A nanobody against a bacterial GIY-YIG nuclease family protein

The starting design is a nanobody that sits on a mostly helical surface of its target, a bacterial GIY-YIG nuclease family protein, using its framework as well as its CDR loops. The structures here are all modelled, and every effect on binding is a computed judgment of the predicted interface, with nothing measured.

Target sequence: MADQDLMMVREIANELGRSKSHIHRVVERLGIEILKQKGERTRGQIAHFIRADDYPRILEDLTPSSDEESAHEALHGTGSFYLICLEPDLDPNRFKVGFGADVNERLRRHKTSAPFARIIKTWPCKALWEKTAIDCVSQGCERLHTEVFRAENIGDVLGRGDSFFGLMPEPMDSEP

Starting nanobody: EVQLVESGGGLVQAGGSLRLSCVASGITFGNYLSAWYRQPPGNERDWVATISDGKSVYADSVKGRFTVSRDNAKNTLYLQMNSLEPEDTATYYCWDGQNDIWGQGTLVTVSS

The two are predicted to dock like this:
């Protein structure tokens, strides 16, 4: 009865093709109560459940409008600030900057449209630092697109990046 | 409740100086990254300076004229603005990099 009215968050995440942490953030945003249970269904481990009556609310919230959740995660995540040169041999002063939790995965995606793209440098970074870091390193550069710039000298961009990220110790995840 | 409150803006003649203050409540500036931005009339918000743990970087347009500092005992971020120019006319905003919180701004007007 009560157990049949409960849905395990891990199983919901798997069914919807989302991470458990994503489902937890949706549940928190919607004010849905998390129930902690253990028993035979969980092999004696504590697991997180929601009421089955709340599942449709999760489905509705996840309908193609997850941009706000992705932005929230980007604001609070830890990762790397990257400087990528899109055409290093032909146009070495045209570069892209940004933040990503997995810069190599980010580079692989960019190589679909820019096959010669190369990471020039990365710095440890928190998501909230990205905007002010971009503002610092891109000073005096021509903006070509939202995340793409042309410098007069890419060495100046590198120097600004080194100066900016030299302001702070490494992110909390890299220092105990 | 986390809040940032800027003050110290006003009307000043070119060549003059002002010191802006940003008092934080509900958070501690401490060793967290903080910044000043400004929004000139009719334009987008521009980055001015960033400070972390007593070190700072500046936009080229203000370097050598503006100094950002922090007084942890008063939980206050400062922007000392010297040799002001009419192009420095803007609403100045304080930003907290831990919580992505902005103040309401303080207006600086620099007359010729």
């Amino acid at each position: 009865m009560a157990d049949q009215d409960l849905m395990m968050v891990r199983e919901i995440a798997n069914e919807l093709g989302r991470s458990k942490s994503h489902i937890h953030r949706v549940v928190e945003r919607l004010g849905i109560e998390i129930l902690k249970q253990k028993g035979e269904r969980t092999r004696g481990q504590i697991a997180h459940f929601i009421r089955a009556d709340d599942y449709p609310r999760i489905l509705e919230d996840l309908t193609p409008s997850s941009d706000e959740e992705s932005a929230h995660e980007a604001l609070h995540g830890t990762g790397s600030f990257y400087l990528i040169c899109l055409e290093p041999d032909l146009d070495p002063n045209r570069f892209k900057v940004g933040f990503g939790a997995d810069v190599n995965e980010r580079l692989r995606r960019h190589k679909t449209s820019a096959p010669f793209a190369r990471i020039i440098k990365t710095w440890p970074c928190k998501a909230l630092w990205e905007k002010t870091a971009i503002d610092c390193v891109s000073q005096g550069c021509e903006r070509l697109h939202t995340e793409v710039f042309r410098a007069e000298n890419i060495g100046d961009v590198l120097g600004r990046g080194d100066s900016f990220f030299g302001l702070m110790p490494e992110p909390m995840d890299s220092e105990p | 409740e986390v809040q940032l409150v800027e003050s110290g803006g006003g009307l000043v003649q070119a060549g003059g100086s002002l010191r802006l203050s940003c008092v934080a409540s509900g958070i501690t500036f401490g060793n967290y990254l903080s910044a000043w931005y400004r929004q000139p009339p009719g334009n987008e918000r521009d980055w001015v300076a960033t400070i972390s743990d007593g070190k700072s970087v500046y936009a080229d347009s203000v370097k050598g004229r503006f100094t950002v500092s922090r007084d942890n005992a008063k939980n206050t971020l400062y922007l000392q603005m010297n040799s002001l120019e009419p192009e420095d006319t803007a609403t100045y905003y304080c930003w907290d990099g831990q919580n992505d919180i902005w103040g309401q701004g303080t207006l600086v007007t620099v007359s010729s």

Numbering runs sequentially along each chain and follows no antibody scheme. From the nanobody's framework, Tyr37 hydrogen bonds to the target's Asp135, Trp47 hydrogen bonds to Thr132 and lies against Asp135, Cys136 and Gln139, and Asp60 makes a backbone hydrogen bond with Gln139. Leu33 in CDR1 rests on the target's Trp129, and Trp95 in CDR3 on Thr132. In CDR2, Thr50 also hydrogen bonds to Thr132 and, with Lys55 and Val57, covers a hydrophobic patch formed by the target's Phe164 and Leu167. All mutations are in the nanobody, and each variant is built on the running best and compared with it.

The first variant changes leucine 33 to glutamate and alanine 59 to leucine. Leu33 lies on the target's Trp129, while Ala59 in CDR2 only grazes Gln139. The pair is predicted to be severely deleterious, and no reliable pose emerges. A carboxylate is probably a poor substitute for leucine against an indole ring, but the added bulk at 59 may share the blame.

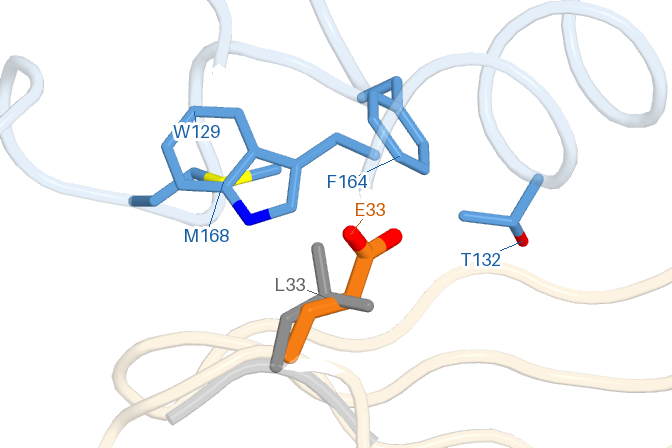
Leucine 33 to glutamate, overlaid on the earlier pose near Trp129 and Thr132, with the old side chain gray, the new one orange and target residues blue. In every panel, a dashed line is a polar contact in that particular model; the text goes by what most predictions agree on, which may be fewer bonds.

Valine 57 to alanine trims a side chain that sits on the target's Phe164 and Leu167. The modelled interface deteriorates sharply, leaving no trustworthy placement of the nanobody. Alanine is likely too short to cover that hydrophobic patch.

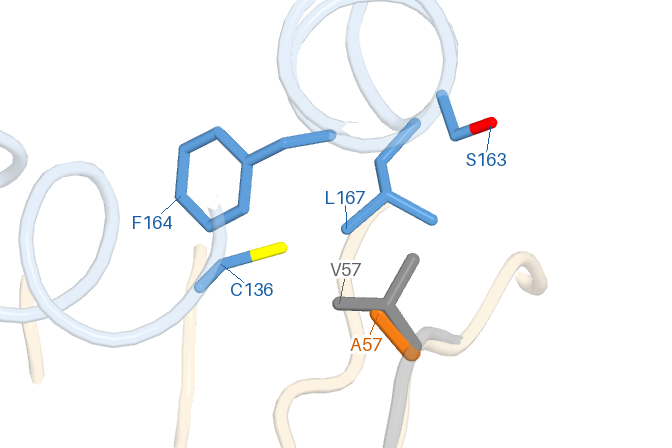
Valine 57 to alanine, overlaid on the earlier pose beside the target's Phe164 and Leu167.

In CDR3, glycine 97 to alanine adds a methyl group to a residue that just brushes the target's Leu128. This is predicted to be beneficial, and the variant becomes the running best. Ala97 still only brushes Leu128, though elsewhere the nanobody's Asp60 gains a salt bridge with the target's Arg160. The local contacts do not explain the gain; alanine may simply steady the loop.

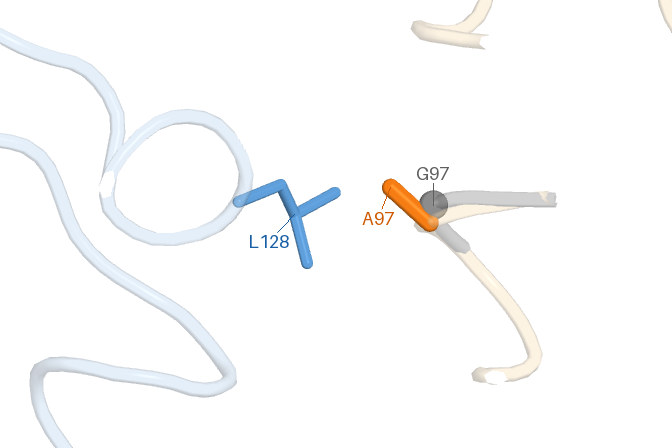
Glycine 97 to alanine beside the target's Leu128, with the earlier binder overlaid on the new pose.

Valine 57 to glutamate puts a charge where valine, in the current model, contacts the target's Phe164 and Met168. The calculation strongly disfavors it and finds no convincing pose. Burying a carboxylate among nonpolar side chains would cost its hydration and offer little in return.

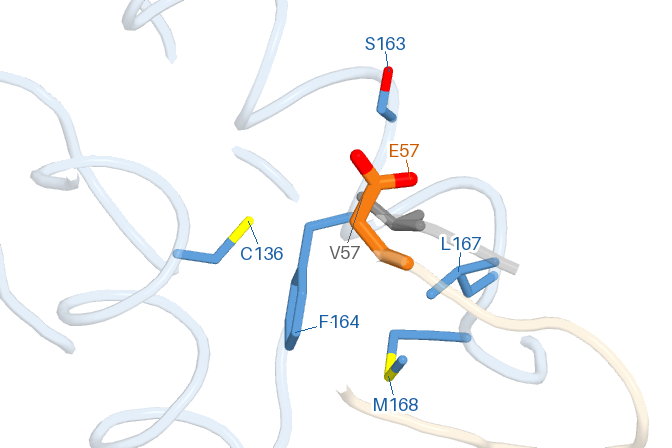
Valine 57 to glutamate, with the target's Phe164, Leu167 and Met168.

Next door, serine 56 to glycine removes a side chain from a residue in marginal contact with the target's Leu167. The mutation is predicted to be neutral and is not kept. Gly56 remains just as peripheral, and a new contact between the nanobody's Ser52 and the target's Met168 brings no net gain. The serine side chain seems to contribute little.

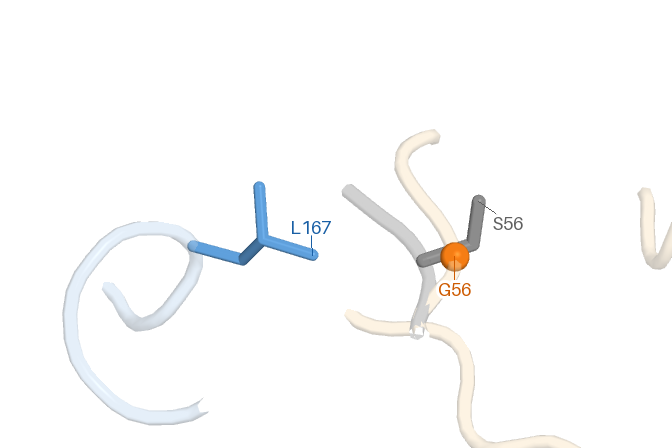
Serine 56 to glycine near the target's Leu167, with the earlier binder overlaid on the new pose.

Threonine 50 to aspartate replaces the hydroxyl that hydrogen bonds to the target's Thr132. The variant is predicted to bind far worse, with no dependable pose. Aspartate can accept a hydrogen bond, but its charge is probably unwelcome so close to the target's Phe164.

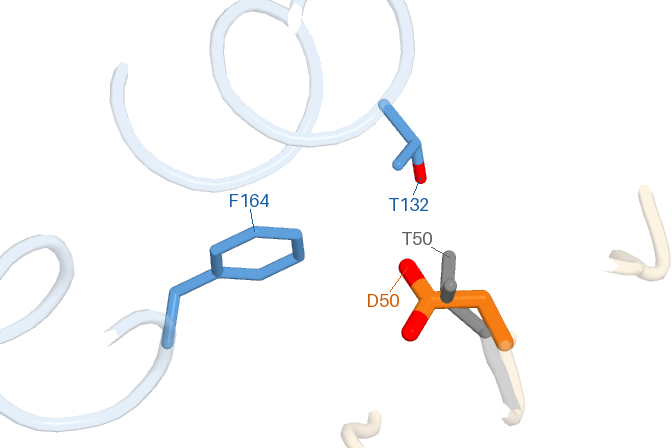
Threonine 50 to aspartate, overlaid on the earlier pose by the target's Thr132 and Phe164.

Threonine 50 to leucine swaps the same hydrogen-bonding partner of Thr132 for a larger, nonpolar residue. It is predicted to be highly damaging. Leu50 does nestle against the target's Thr132, Phe164 and Leu167, but the hydrogen bond is gone and the nanobody shifts. Its Leu33 picks up Phe164 and Met168, and its Asp46 hydrogen bonds to Gln139, while Val57 leaves Phe164 and Asp60 loses both Gln139 and Arg160. Extra hydrophobic contact apparently cannot replace a small, well-placed hydroxyl.

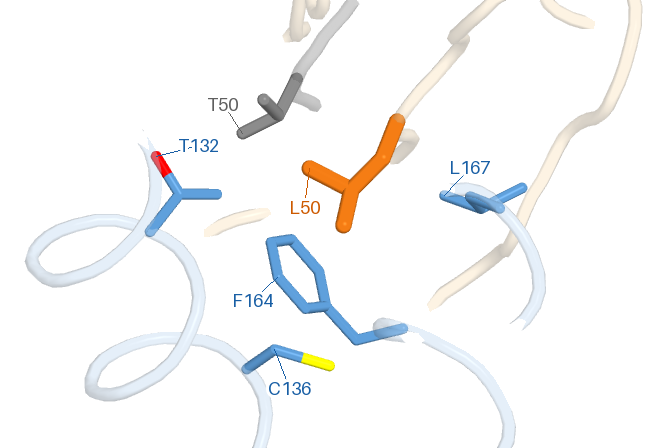
Threonine 50 to leucine among the target's Thr132, Cys136, Phe164 and Leu167.

Back in CDR3, glutamine 98 to glutamate alters a residue that hardly reaches the target's Leu128. The modelled interface improves, so this mutation joins Ala97 in the running best. Glu98 forms a salt bridge with the target's Arg25 and leans on His76. Since glutamine and glutamate are nearly the same shape, the charge is the likely source of the gain.

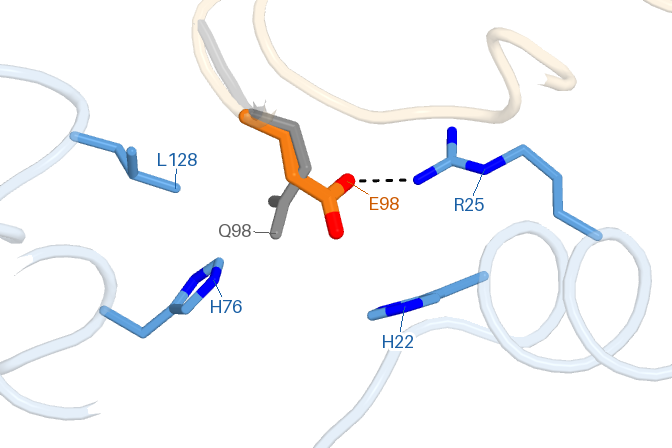
Glutamine 98 to glutamate, with the target's Arg25, His76 and Leu128 and the earlier binder overlaid on the new pose.

The next variant combines tyrosine 32 to phenylalanine with leucine 33 to isoleucine, both in CDR1. Tyr32 now lies against the target's Arg25, and Leu33 against both Trp129 and Thr132. Together they are predicted to be deleterious. Phe32 makes no lasting contact with the target, and Ile33 keeps Trp129 but loses Thr132. Either loss could matter, and this variant alone cannot separate them.

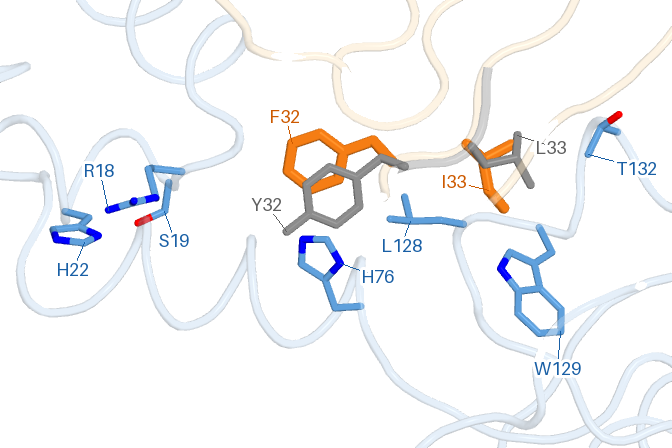
Tyrosine 32 to phenylalanine and leucine 33 to isoleucine, with target residues including His22, Trp129 and Thr132.

Valine 57 to tryptophan brings a large aromatic ring to the spot where valine meets the target's Phe164 and Leu167. Predicted binding is much worse, and the model cannot place the nanobody with confidence. Taken with alanine and glutamate, this suggests a snug pocket that selects for size as well as hydrophobicity.

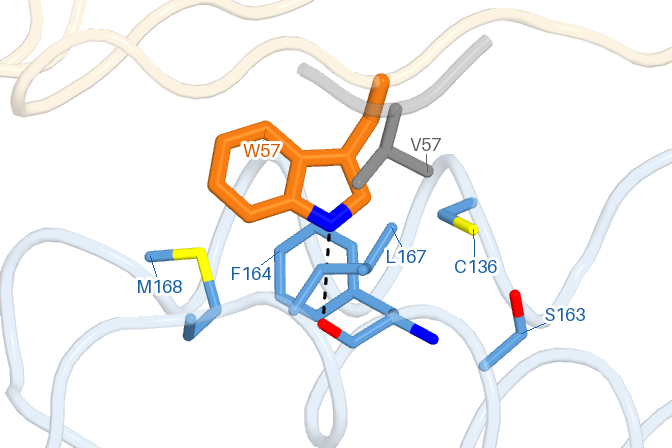
Valine 57 to tryptophan, with the target's Cys136, Phe164, Leu167 and Met168.

Leucine 33 to isoleucine now appears on its own, changing only the branching of the side chain that touches the target's Trp129 and Thr132. The calculation disfavors it. Ile33 again holds Trp129 and loses Thr132, so this mutation suffices for a predicted loss even with Tyr32 intact. Branching nearer the backbone probably keeps it from spanning both residues.

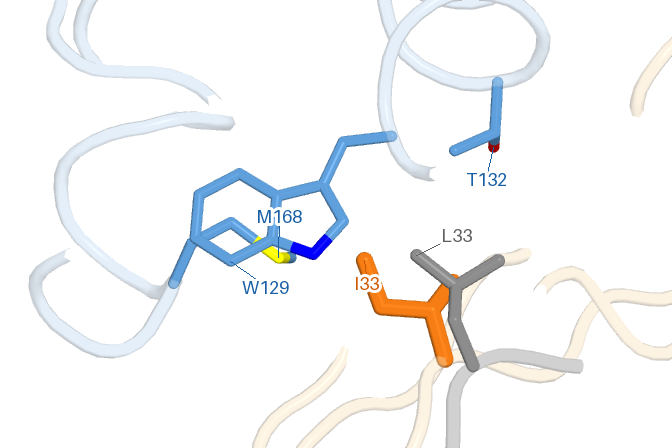
Leucine 33 to isoleucine beside the target's Trp129, Thr132 and Met168.

Threonine 50 to leucine returns, this time with Glu98 present and Thr50 still hydrogen bonded to the target's Thr132. The modelled interface again deteriorates badly, and now no credible pose is found. The salt bridge gained in CDR3 does not appear to make Thr50 dispensable.

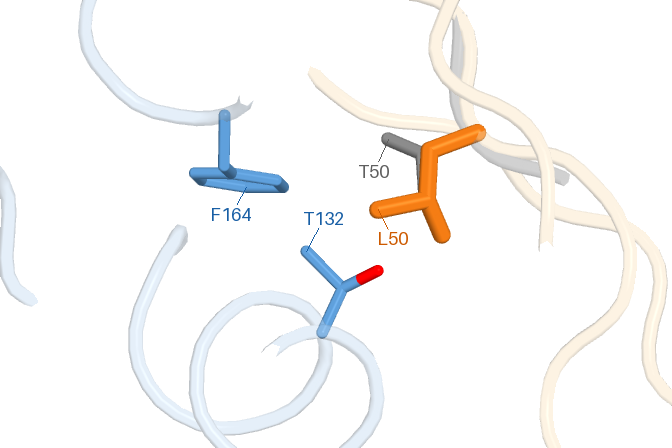
Threonine 50 to leucine, overlaid on the earlier pose next to the target's Thr132 and Phe164.

Serine 56 to tryptophan greatly enlarges a residue that only skims the target's Leu167. This variant is predicted to bind worse. Trp56 gets no better purchase on Leu167, although the nanobody's Leu33 gains a contact with Met168. The contacts offer no clear reason for the loss, but the big ring finds nothing useful to cover.

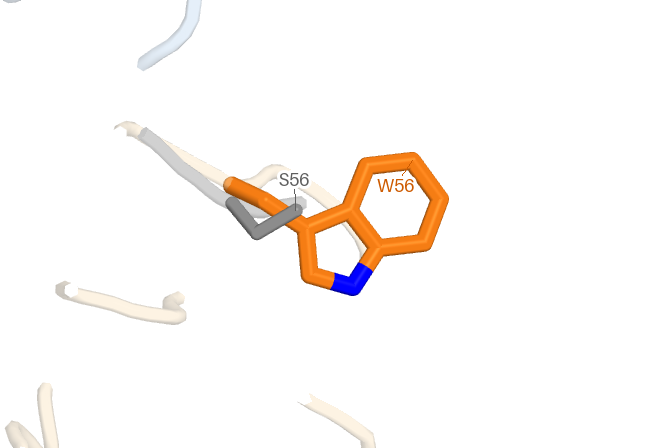
Serine 56 to tryptophan, with no target residue close enough to be drawn.

Threonine 50 to tyrosine keeps a hydroxyl at the position that hydrogen bonds to the target's Thr132, but moves it to the end of a ring. It is predicted to be strongly deleterious, and the pose becomes uncertain. The ring likely crowds the site and overshoots Thr132. Aspartate, leucine and tyrosine together point to a need for something small, polar and uncharged.

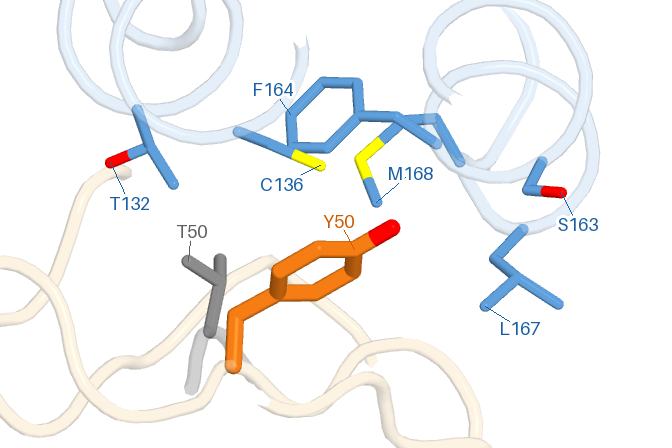
Threonine 50 to tyrosine among the target's Thr132, Cys136, Phe164 and Leu167.

Lysine 55 to aspartate reverses the charge of a residue that, in the running best, only lightly touches the target's Leu167 and Pro169. The change is predicted to be damaging. Asp55 settles against Leu167 and the pose shifts. A short carboxylate is presumably a poorer neighbor for leucine than the long aliphatic stem of lysine.

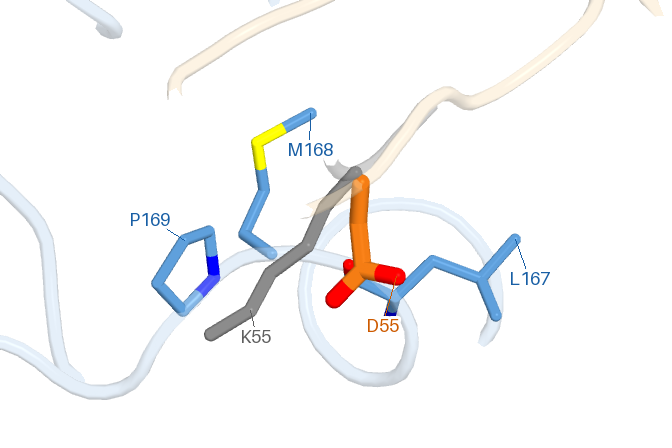
Lysine 55 to aspartate near the target's Leu167, Met168 and Pro169, with the earlier binder overlaid on the new pose.

Another CDR1 variant pairs tyrosine 32 to isoleucine with leucine 33 to phenylalanine, replacing the residues that contact the target's Arg25 and its Trp129 and Thr132, respectively. The calculation disfavors it by a wide margin. Ile32 loses steady contact with the target, whereas Phe33 keeps both partners and adds Met168, and the nanobody's Trp47 now presses on Thr132. The lost Arg25 contact or crowding by the phenyl ring could be responsible, but neither mutation is tested alone.

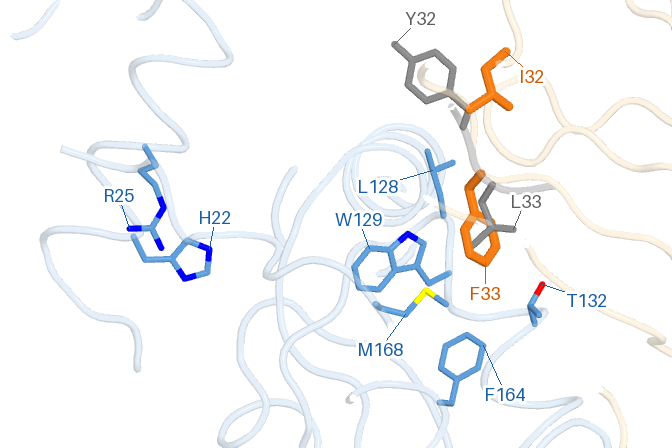
Tyrosine 32 to isoleucine and leucine 33 to phenylalanine, with the target's Arg25, Trp129, Thr132 and Met168.

Glycine 30 to tyrosine in CDR1 comes together with aspartate 100 to glutamine in CDR3. Neither original residue has a persistent contact with the target. The pair is predicted to be advantageous, and both mutations enter the running best. Tyr30 still makes no steady contact, but Gln100 lies against the target's Leu128 and hydrogen bonds to its backbone. The pose shifts, bringing the nanobody's Thr50 onto Leu167 and Ser52 onto Trp129. A longer, neutral amide plausibly suits Leu128 better than aspartate does, though the credit cannot be divided between the mutations.

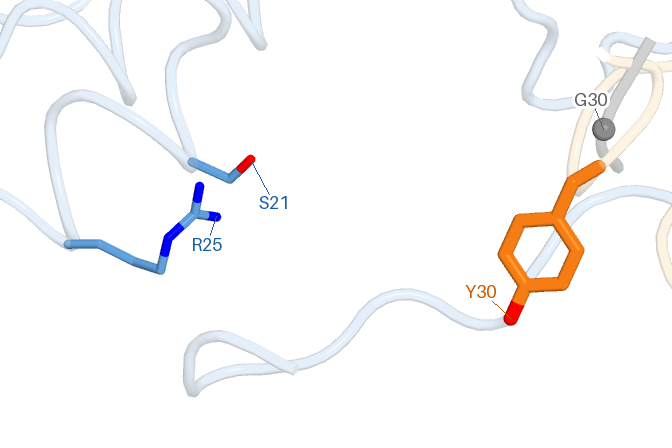
Glycine 30 to tyrosine, with the target's Ser21 and Arg25.

Serine 52 to phenylalanine and lysine 55 to leucine make CDR2 more hydrophobic. In the current pose Ser52 contacts the target's Trp129, and Lys55 lies along Leu167 while hydrogen bonding to the backbone of Gly166. The modelled interface deteriorates. Phe52 trades Trp129 for Met168 and Pro169, and Leu55 keeps Leu167 without the hydrogen bond. As the pose shifts, the nanobody's Leu33 gains Met168 and Thr50 loses Leu167. The added bulk, the missing hydrogen bond or both may be at fault.

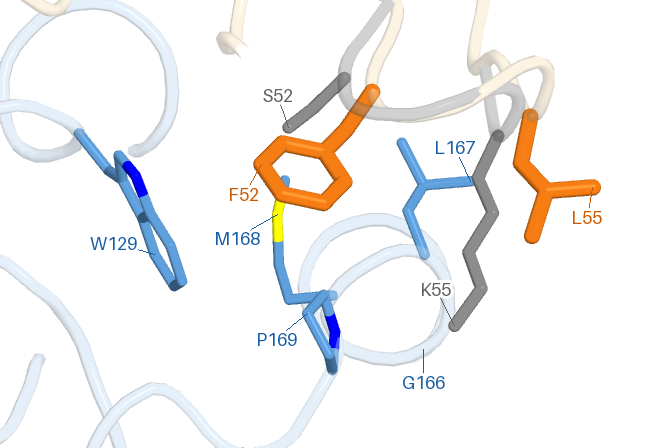
Serine 52 to phenylalanine and lysine 55 to leucine, with the target's Trp129, Gly166, Leu167, Met168 and Pro169.

The best design overall therefore carries glycine 30 to tyrosine, glycine 97 to alanine, glutamine 98 to glutamate and aspartate 100 to glutamine. It is predicted to bind far better than the start, although confidence in its modelled interface is only moderate.

Final nanobody: EVQLVESGGGLVQAGGSLRLSCVASGITFYNYLSAWYRQPPGNERDWVATISDGKSVYADSVKGRFTVSRDNAKNTLYLQMNSLEPEDTATYYCWDAENQIWGQGTLVTVSS

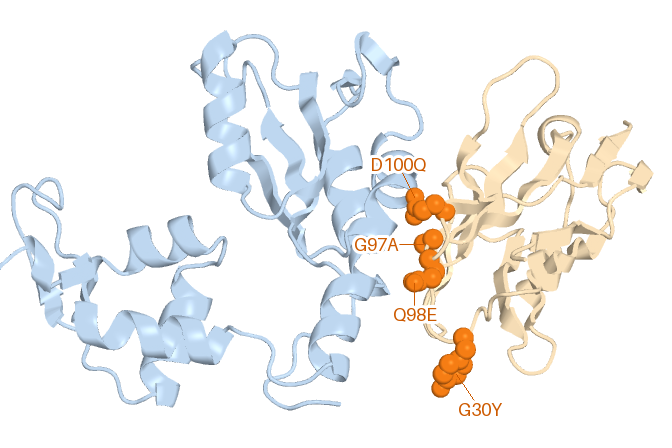
The final complex, with the target pale blue, the nanobody pale orange and the side chains that differ from the start as orange spheres.

What the predictions favor on this target is a closely fitted core with additions at its edge. The nanobody needs a small, neutral hydrogen-bonding residue at 50 for the target's Thr132, a compact hydrophobic valine at 57 for Phe164 and Leu167, and leucine at 33 to span Trp129 and Thr132. Lysine at 55, reaching Leu167 and the Gly166 backbone, is preferred to aspartate. Around these, the nanobody's Tyr37, Trp47 and Asp60 engage the target's Asp135, Cys136, Gln139 and Arg160, while its Trp95 and Trp102 rest on Lys131, although none of these was varied.

The room for predicted gain lies mainly in CDR3, with alanine at 97, glutamate at 98 and, in company with Tyr30, glutamine at 100 against the target's Leu128. The salt bridge from Glu98 to the target's Arg25 is not among the final contacts, so it is a less secure guide. The calculations argue against acidic residues beside the hydrophobic patch, shrinking position 57, and large side chains at 50, 56 or 57. Here, a new hydrophobic contact is seldom worth disturbing an existing fit.